Designing an antibody against a YlbF family regulator

The binder covers a largely helical surface of a YlbF family regulator from Pseudomonas, where exposed hydrophobic side chains lie among charged and polar ones.

Target sequence: MNIIALKQSAIDLREKLDFYKDKEPAAIALYQQLEHLISAAERGVFKEKMQARDIPGYRTFVESNLEQYSDLSKAYNNFFIELNDGRKSQAFEMLQEMLRKSRL

Starting antibody Fv: VH: EVQLVESGAEVKKPGSSVKVSCKASGYTFEFYIIHWVRQAPGQGLEWMGGILPIYDTTYYAQKFQGRVTITADESTSTAYMELSSLRSEDTAVYYCARDGFMRVGILFVWGQGTTVTVSS VL: QSALTQPASVSGSLGQSVTISCTGTSSDIGGYDDVSWYQQHPGKAPNLMIYEGRRRRGVSNRFSGSKSGNTASLTISGLQAEDEADYYCSSYAINEPVVFGGGTKLTVL

In silico complex, binder last:
Amino acid sequence: MNIIALKQSAIDLREKLDFYKDKEPAAIALYQQLEHLISAAERGVFKEKMQARDIPGYRTFVESNLEQYSDLSKAYNNFFIELNDGRKSQAFEMLQEMLRKSRL
Amino acid sequence: EVQLVESGAEVKKPGSSVKVSCKASGYTFEFYIIHWVRQAPGQGLEWMGGILPIYDTTYYAQKFQGRVTITADESTSTAYMELSSLRSEDTAVYYCARDGFMRVGILFVWGQGTTVTVSS
Amino acid sequence: QSALTQPASVSGSLGQSVTISCTGTSSDIGGYDDVSWYQQHPGKAPNLMIYEGRRRRGVSNRFSGSKSGNTASLTISGLQAEDEADYYCSSYAINEPVVFGGGTKLTVL
Repeated sequence: MNIIALKQSAIDLREKLDFYKDKEPAAIALYQQLEHLISAAERGVFKEKMQARDIPGYRTFVESNLEQYSDLSKAYNNFFIELNDGRKSQAFEMLQEMLRKSRL
Repeated sequence: EVQLVESGAEVKKPGSSVKVSCKASGYTFEFYIIHWVRQAPGQGLEWMGGILPIYDTTYYAQKFQGRVTITADESTSTAYMELSSLRSEDTAVYYCARDGFMRVGILFVWGQGTTVTVSS
Repeated sequence: QSALTQPASVSGSLGQSVTISCTGTSSDIGGYDDVSWYQQHPGKAPNLMIYEGRRRRGVSNRFSGSKSGNTASLTISGLQAEDEADYYCSSYAINEPVVFGGGTKLTVL
């Protein structure tokens, strides 16, 4: 896990959520779901990556109109990647990890 | 609004190639897999492959390995699927579809489909 | 051939309920939240209805997903004429991130 990149991605995501919370109800919900993780990342207290299904806010993001805002989407996706330590994985490798998990 | 818009219908001869485009808009193109799924007349859905543009990573269904090439152009937010050595059984509607971020294989957004007809 | 088995067709009258099954092995379907359901009207692209055990936003509560053993099920209650369509389940396999069932044609009588 890259603690410096995670911290920066949290700062960037907070900025975008602050901008959109007055414009989009879904941004308020996403902010509430992520605030504790954003705060922990800004303080540098994360020690372990999170599994993709454990990162909150996913359904709020994909089932709302928030995906249309490219700057917010990029900030969310970057923060998600840093939490998951997913920058080095390929889509198929991530899927194969899911499939191994399912076979347990 | 998130959209995928595919290129127009094509009529091809056996032995030729077809290249279908998929123009994406309304999201950050490089972070999401674009999948290609085809459907022959009266038949079911068949996954062909996909690309994750940020890592330029492609995967192909074993059935199509060696005949399909999937590419992406980040500067135009466009994915491409090229199928070579066309046969009559390749007559189908070809869809592009985008999955969810880090939810591989759940196809949230679909193009309108491109009809490819292979006939002599 | 699909590794996910669906009946080729089902039918029901207006206002009835129908269930569409999707059967695979336990290694190909881990739980019902590993199965997605798509609706396809004639001449249209498929539309994601259910994923990760939940209805997509905007999908009628007449649609529900369930699982028992190696079989996922889509139940449609209160059948309406517009429910007449093809329905596909989807999951993953060891070599492919997307596997579709063979599809089920729903006829509303």

Numbering is sequential along each chain. Every structure and outcome here reflects a computed view of the interface, and none is a laboratory measurement. Each trial is compared with the baseline, the best design so far, and its mutations carry forward only if it becomes the new baseline.

1. Problem: What follows from M to I at position 102 and R to N at position 103 in heavy-chain CDR3? Solution: Predicted affinity is lower. In the baseline, M102 rests on target F80 and M94, while R103 lies against target R53 and Y58 and hydrogen-bonds to the A52 backbone. The mutant cannot be placed reliably, so the cause is uncertain.

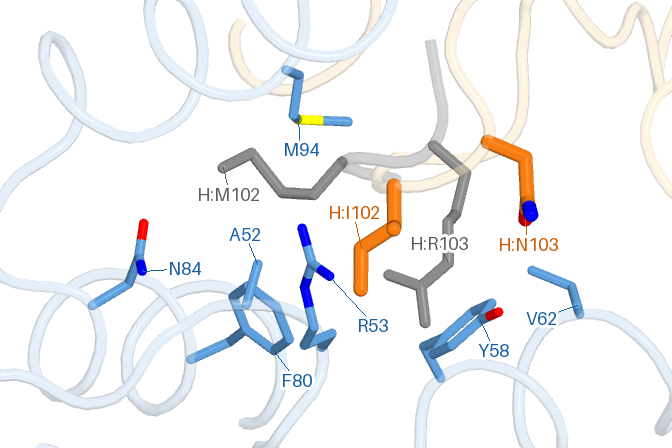
Heavy-chain M to I at position 102 and R to N at position 103, with old side chains gray, new ones orange, and target residues including Y58 and F80 blue. Only one of the repeated predictions is pictured each time, with dashes for its possible hydrogen bonds; the text counts only contacts that most of the models share.

2. Problem: How does A to M at position 93 in light-chain CDR3 fare? Solution: Predicted affinity is about the same. Alanine grazes target L99 and methionine only grazes target M98, so the extra length apparently finds little to hold.

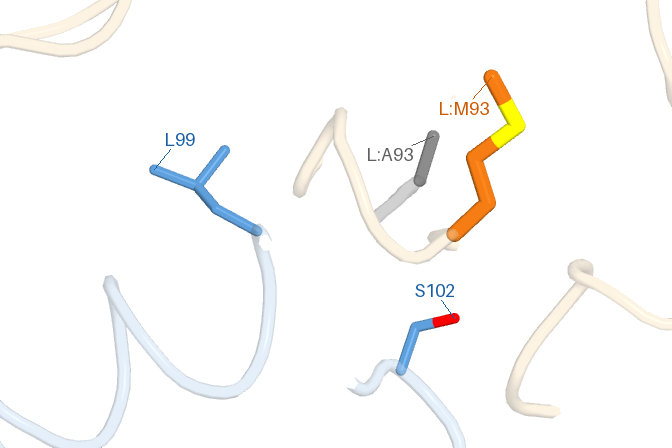
Light-chain A to M at position 93, with target L99 and S102.

3. Problem: What about Y to T at position 27 in heavy-chain CDR1? Solution: There is little change in predicted affinity. A faint contact with target E67 becomes a hydrogen bond to its backbone, perhaps offset by heavy-chain F31 leaving target N77.

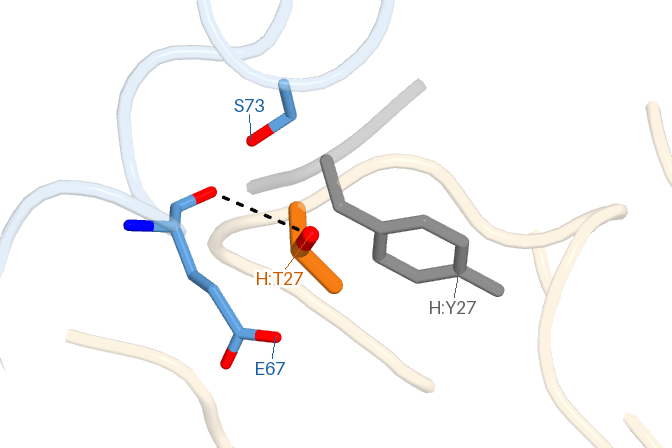
Heavy-chain Y to T at position 27, with target E67 and S73.

4. Problem: What does R to W at position 57 in light-chain CDR2 do? Solution: Predicted affinity holds steady. Tryptophan keeps arginine's contact with target E63, adds a backbone hydrogen bond to it and reaches target S64. Elsewhere, light-chain D33 loses its salt bridge to target R53.

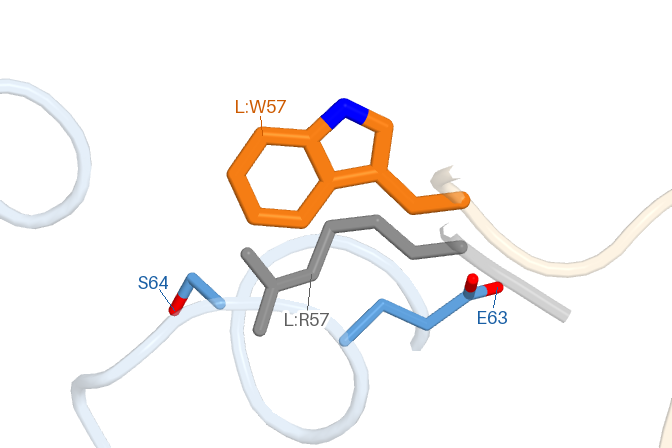
Light-chain R to W at position 57, with target E63 and S64.

5. Problem: What if R to G at position 98 in heavy-chain CDR3 accompanies light-chain R to L at position 57? Solution: The pair has lower predicted affinity. Heavy-chain R98 forms a salt bridge with target E67, and light-chain R57 leans on target E63. Glycine cannot make that bridge, a plausible cost, but no dependable structure emerges to separate the two effects.

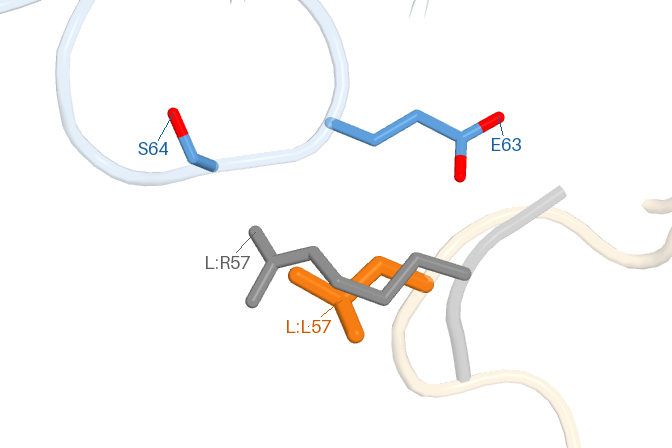
Light-chain R to L at position 57, with target E63 and S64.

6. Problem: How do T to N at position 28 in heavy-chain CDR1 and Y to L at position 92 in light-chain CDR3 fare? Solution: Predicted affinity is higher, and both enter the baseline. Threonine only skims target S70, S73 and K74, whereas asparagine hydrogen-bonds to the side chain and backbone of S70. Leucine gives up tyrosine's faint contacts with target M98 and S102. The new bonds may explain the gain, though this trial cannot divide the credit.

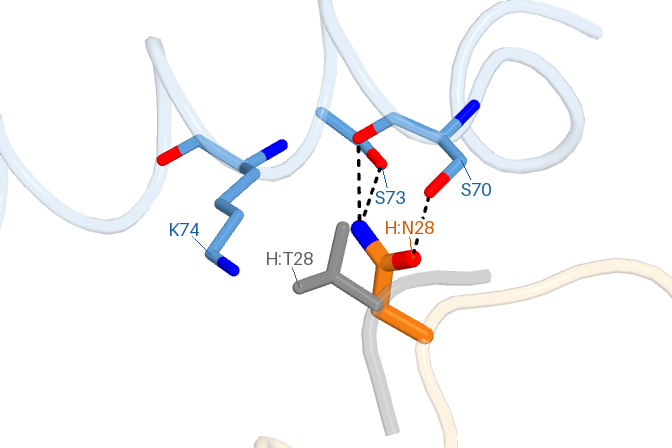
Heavy-chain T to N at position 28, with target S70, S73 and K74.

7. Problem: What comes of heavy-chain N to T at position 28 with light-chain R to F at position 57? Solution: Predicted affinity is lower. Threonine loses the bonds to target S70. Phenylalanine lies against target R59 and E63 but lacks arginine's bond to the E63 backbone. The binder also shifts, and either polar loss could matter.

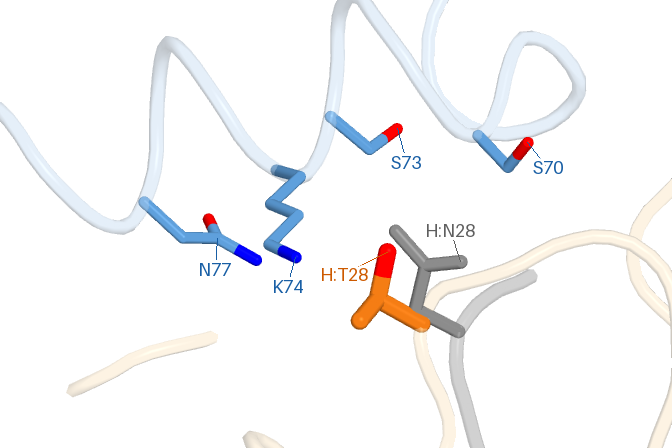
Heavy-chain N to T at position 28, with target S70, K74 and N77.

8. Problem: What about Y to N at position 59 in heavy-chain CDR2 with S to N at position 27 in light-chain CDR1? Solution: Predicted affinity hardly moves. The tyrosine's contact with target L95 disappears and seems dispensable. Neither light-chain residue engages the target consistently.

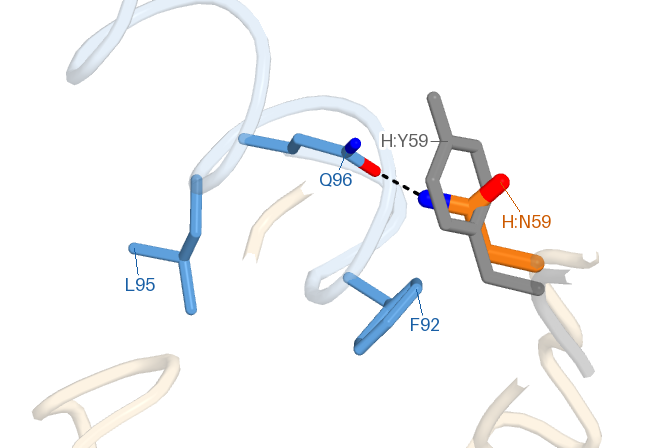
Heavy-chain Y to N at position 59, with target F92, L95 and Q96.

9. Problem: What does G to L at position 100 in heavy-chain CDR3 do? Solution: It gives higher predicted affinity and joins the baseline. Glycine scarcely reaches target Y58, while leucine nestles against Y58 and V62, probably burying hydrophobic surface left open before. Neighbouring heavy-chain F101 trades target I81 for Y76 and loses its backbone hydrogen bond to Y58.

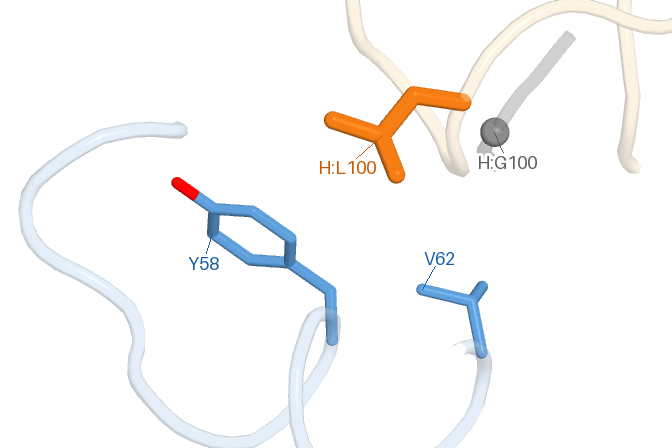
Heavy-chain G to L at position 100, with target Y58 and V62.

10. Problem: How do heavy-chain Y to R at position 55, in CDR2, and L to W at position 100 fare? Solution: Predicted affinity is lower. Tyrosine's hydrogen bonds to the target backbone at G86 and R87 give way to a positive charge near R87. Tryptophan leaves target V62 for Y76, N77 and F80, which heavy-chain F101 loses as the binder shifts. Repulsion, crowding or both may be responsible.

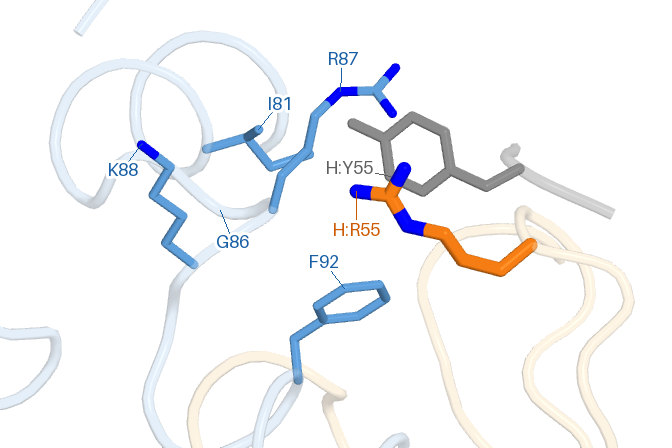
Heavy-chain Y to R at position 55, with target G86, R87 and F92.

11. Problem: What follows from T to D at position 57 in heavy-chain CDR2 with light-chain L to Y at position 92? Solution: Predicted affinity stays level. The two positions release target F92 and M98 respectively, while light-chain P97 picks up M98, possibly compensating.

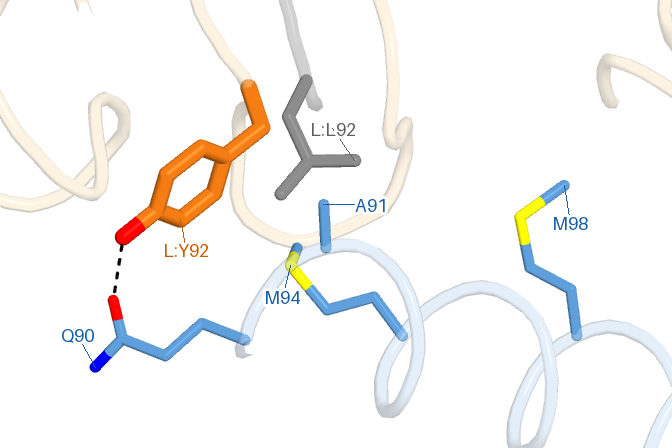
Light-chain L to Y at position 92, with target M94 and M98.

12. Problem: What if heavy-chain CDR1 takes N to Q at position 28 and Y to L at position 32? Solution: The design has similar predicted affinity. Hydrogen bonds to target S70 and E67 are lost, and glutamine settles on target K74. The binder shifts, bringing heavy-chain Y27 to target E67 and N77, which may balance the losses.

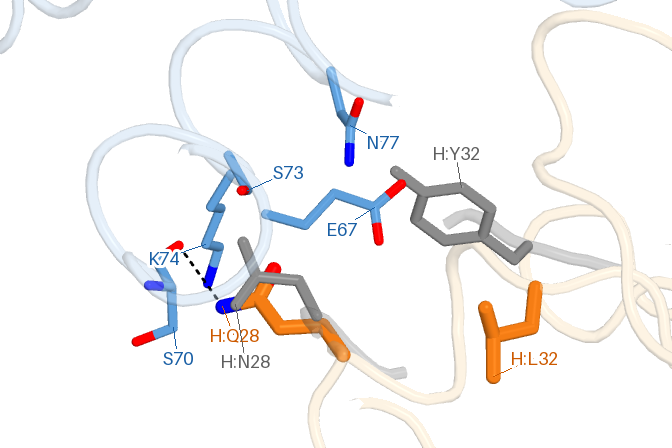
Heavy-chain N to Q at position 28 and Y to L at position 32, with target E67, S70 and K74.

13. Problem: How does E to Q at position 52 in light-chain CDR2 fare? Solution: Predicted affinity is essentially unchanged. Although the binder moves, glutamine keeps the hydrogen bond to target Y58 and replaces the salt bridge to target R59 with a hydrogen bond. The charge appears optional.

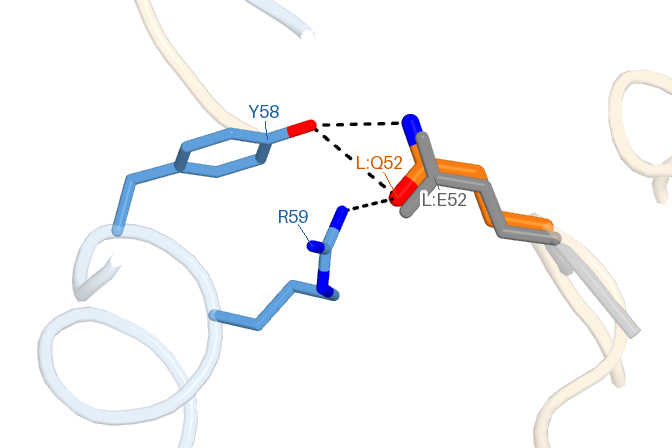
Light-chain E to Q at position 52, with target Y58 and R59.

14. Problem: What about L to I at position 52 in heavy-chain CDR2? Solution: No clear difference appears in predicted affinity. Isoleucine meets target F92 and L95, where leucine has no lasting contact, but heavy-chain Y55 loses its bond to target G86, perhaps an even trade.

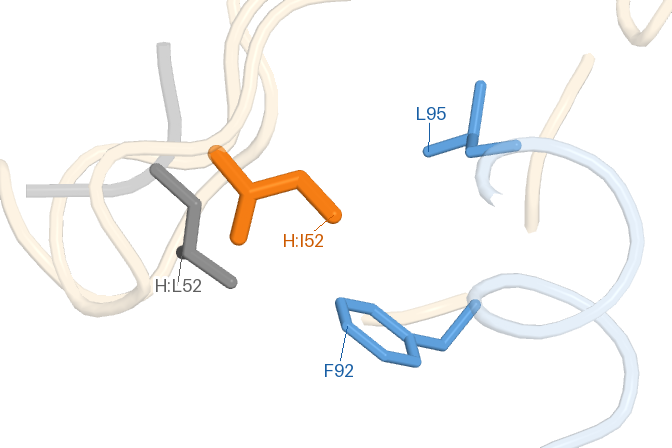
Heavy-chain L to I at position 52, with target F92 and L95.

15. Problem: What comes of heavy-chain F to Y at position 31, in CDR1, and V to P at position 104, in CDR3? Solution: Predicted affinity remains comparable. Tyrosine keeps the ring against target K74, N77 and I81 and adds a hydrogen bond to N78. Proline forfeits valine's contact with target L95.

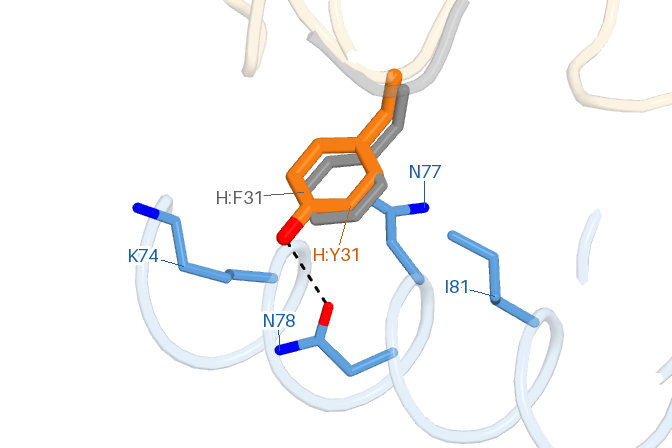
Heavy-chain F to Y at position 31, with target K74, N77, N78 and I81.

16. Problem: What does heavy-chain T to D at position 57 do alone? Solution: It leaves predicted affinity about level. Threonine sits against target F92, while aspartate merely brushes S89 and F92, suggesting that this contact contributes little.

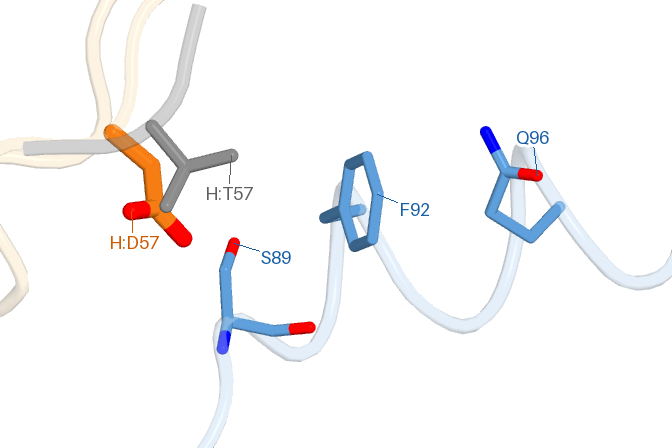
Heavy-chain T to D at position 57, with target S89 and F92.

17. Problem: How do heavy-chain N to D at position 28 and M to P at position 102 fare? Solution: Predicted affinity is much lower. Aspartate loses the bond to the target S70 backbone. Proline keeps target F80 but exchanges I81 for A52 and Y58, and heavy-chain F101 loses target Y76 and N77. Proline's rigid backbone may distort the loop, although neither mutation is tested alone.

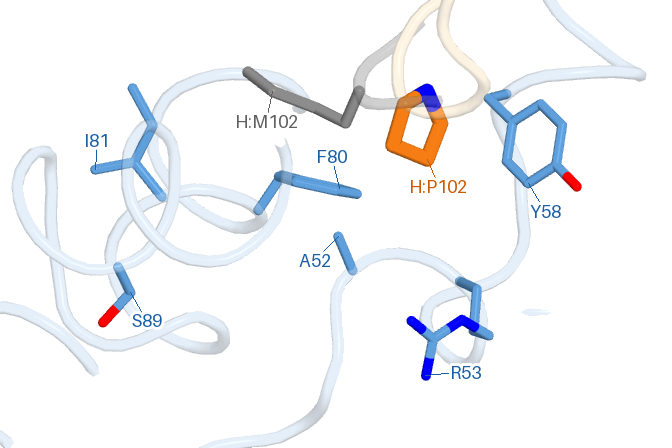
Heavy-chain M to P at position 102, with target A52, Y58, F80 and I81.

18. Problem: What does light-chain L to Y at position 92 do alone? Solution: Predicted affinity is much the same. The binder shifts, and tyrosine contacts target M94 in place of M98. This tolerance suggests that heavy-chain N28 supplies the gain in trial 6.

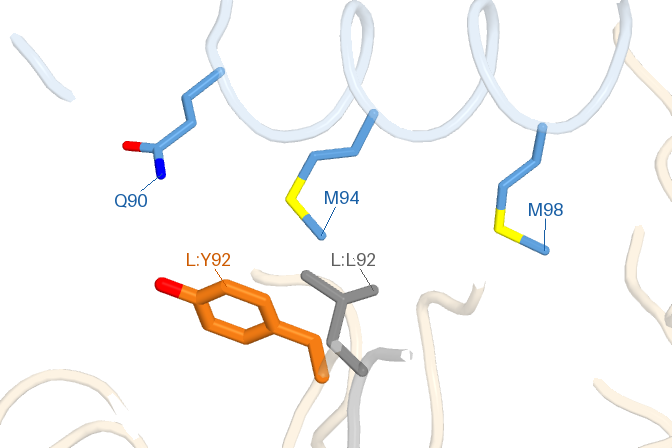
Light-chain L to Y at position 92, with target Q90, M94 and M98.

The best design is the baseline from trial 9, carrying heavy-chain N28 and L100 and light-chain L92. Its predicted affinity is much higher than that of the starting design, and its interface is modelled with moderate confidence.

Final sequence: VH: EVQLVESGAEVKKPGSSVKVSCKASGYNFEFYIIHWVRQAPGQGLEWMGGILPIYDTTYYAQKFQGRVTITADESTSTAYMELSSLRSEDTAVYYCARDLFMRVGILFVWGQGTTVTVSS VL: QSALTQPASVSGSLGQSVTISCTGTSSDIGGYDDVSWYQQHPGKAPNLMIYEGRRRRGVSNRFSGSKSGNTASLTISGLQAEDEADYYCSSLAINEPVVFGGGTKLTVL

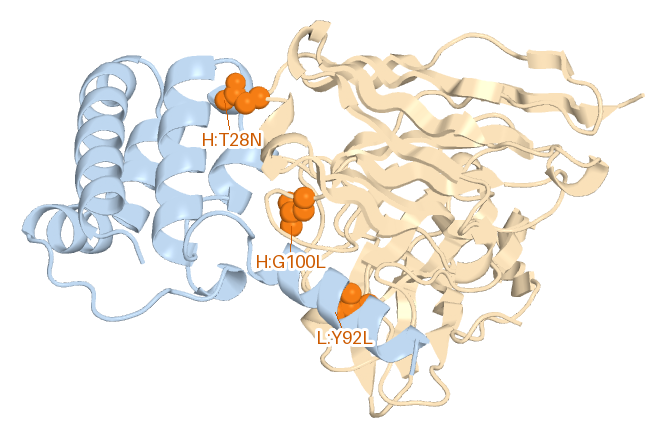
The final complex, with the target pale blue, the binder pale orange and the mutated side chains as orange spheres.

The predictions favor a hydrophobic centre built from heavy-chain CDR3: leucine at position 100 against target Y58 and V62, an aromatic ring at 101 against target Y76 and F80, and methionine at 102 against target F80 and I81. Only the leucine's benefit is shown by a single mutation.

Around that centre they favor polar partners: heavy-chain N28 for target S70, heavy-chain R98 for target E67, heavy-chain Y55 for the target backbone at G86 and R87, and glutamate or glutamine at light-chain position 52 for target Y58 and R59. Heavy-chain positions 52, 57 and 59 and light-chain position 92 appear tolerant.

On the evidence of paired mutations, the predictions chiefly discourage heavy-chain proline at 102, tryptophan at 100, a positive charge at 55, threonine or aspartate at 28, and removal of the arginines at 98 and 103.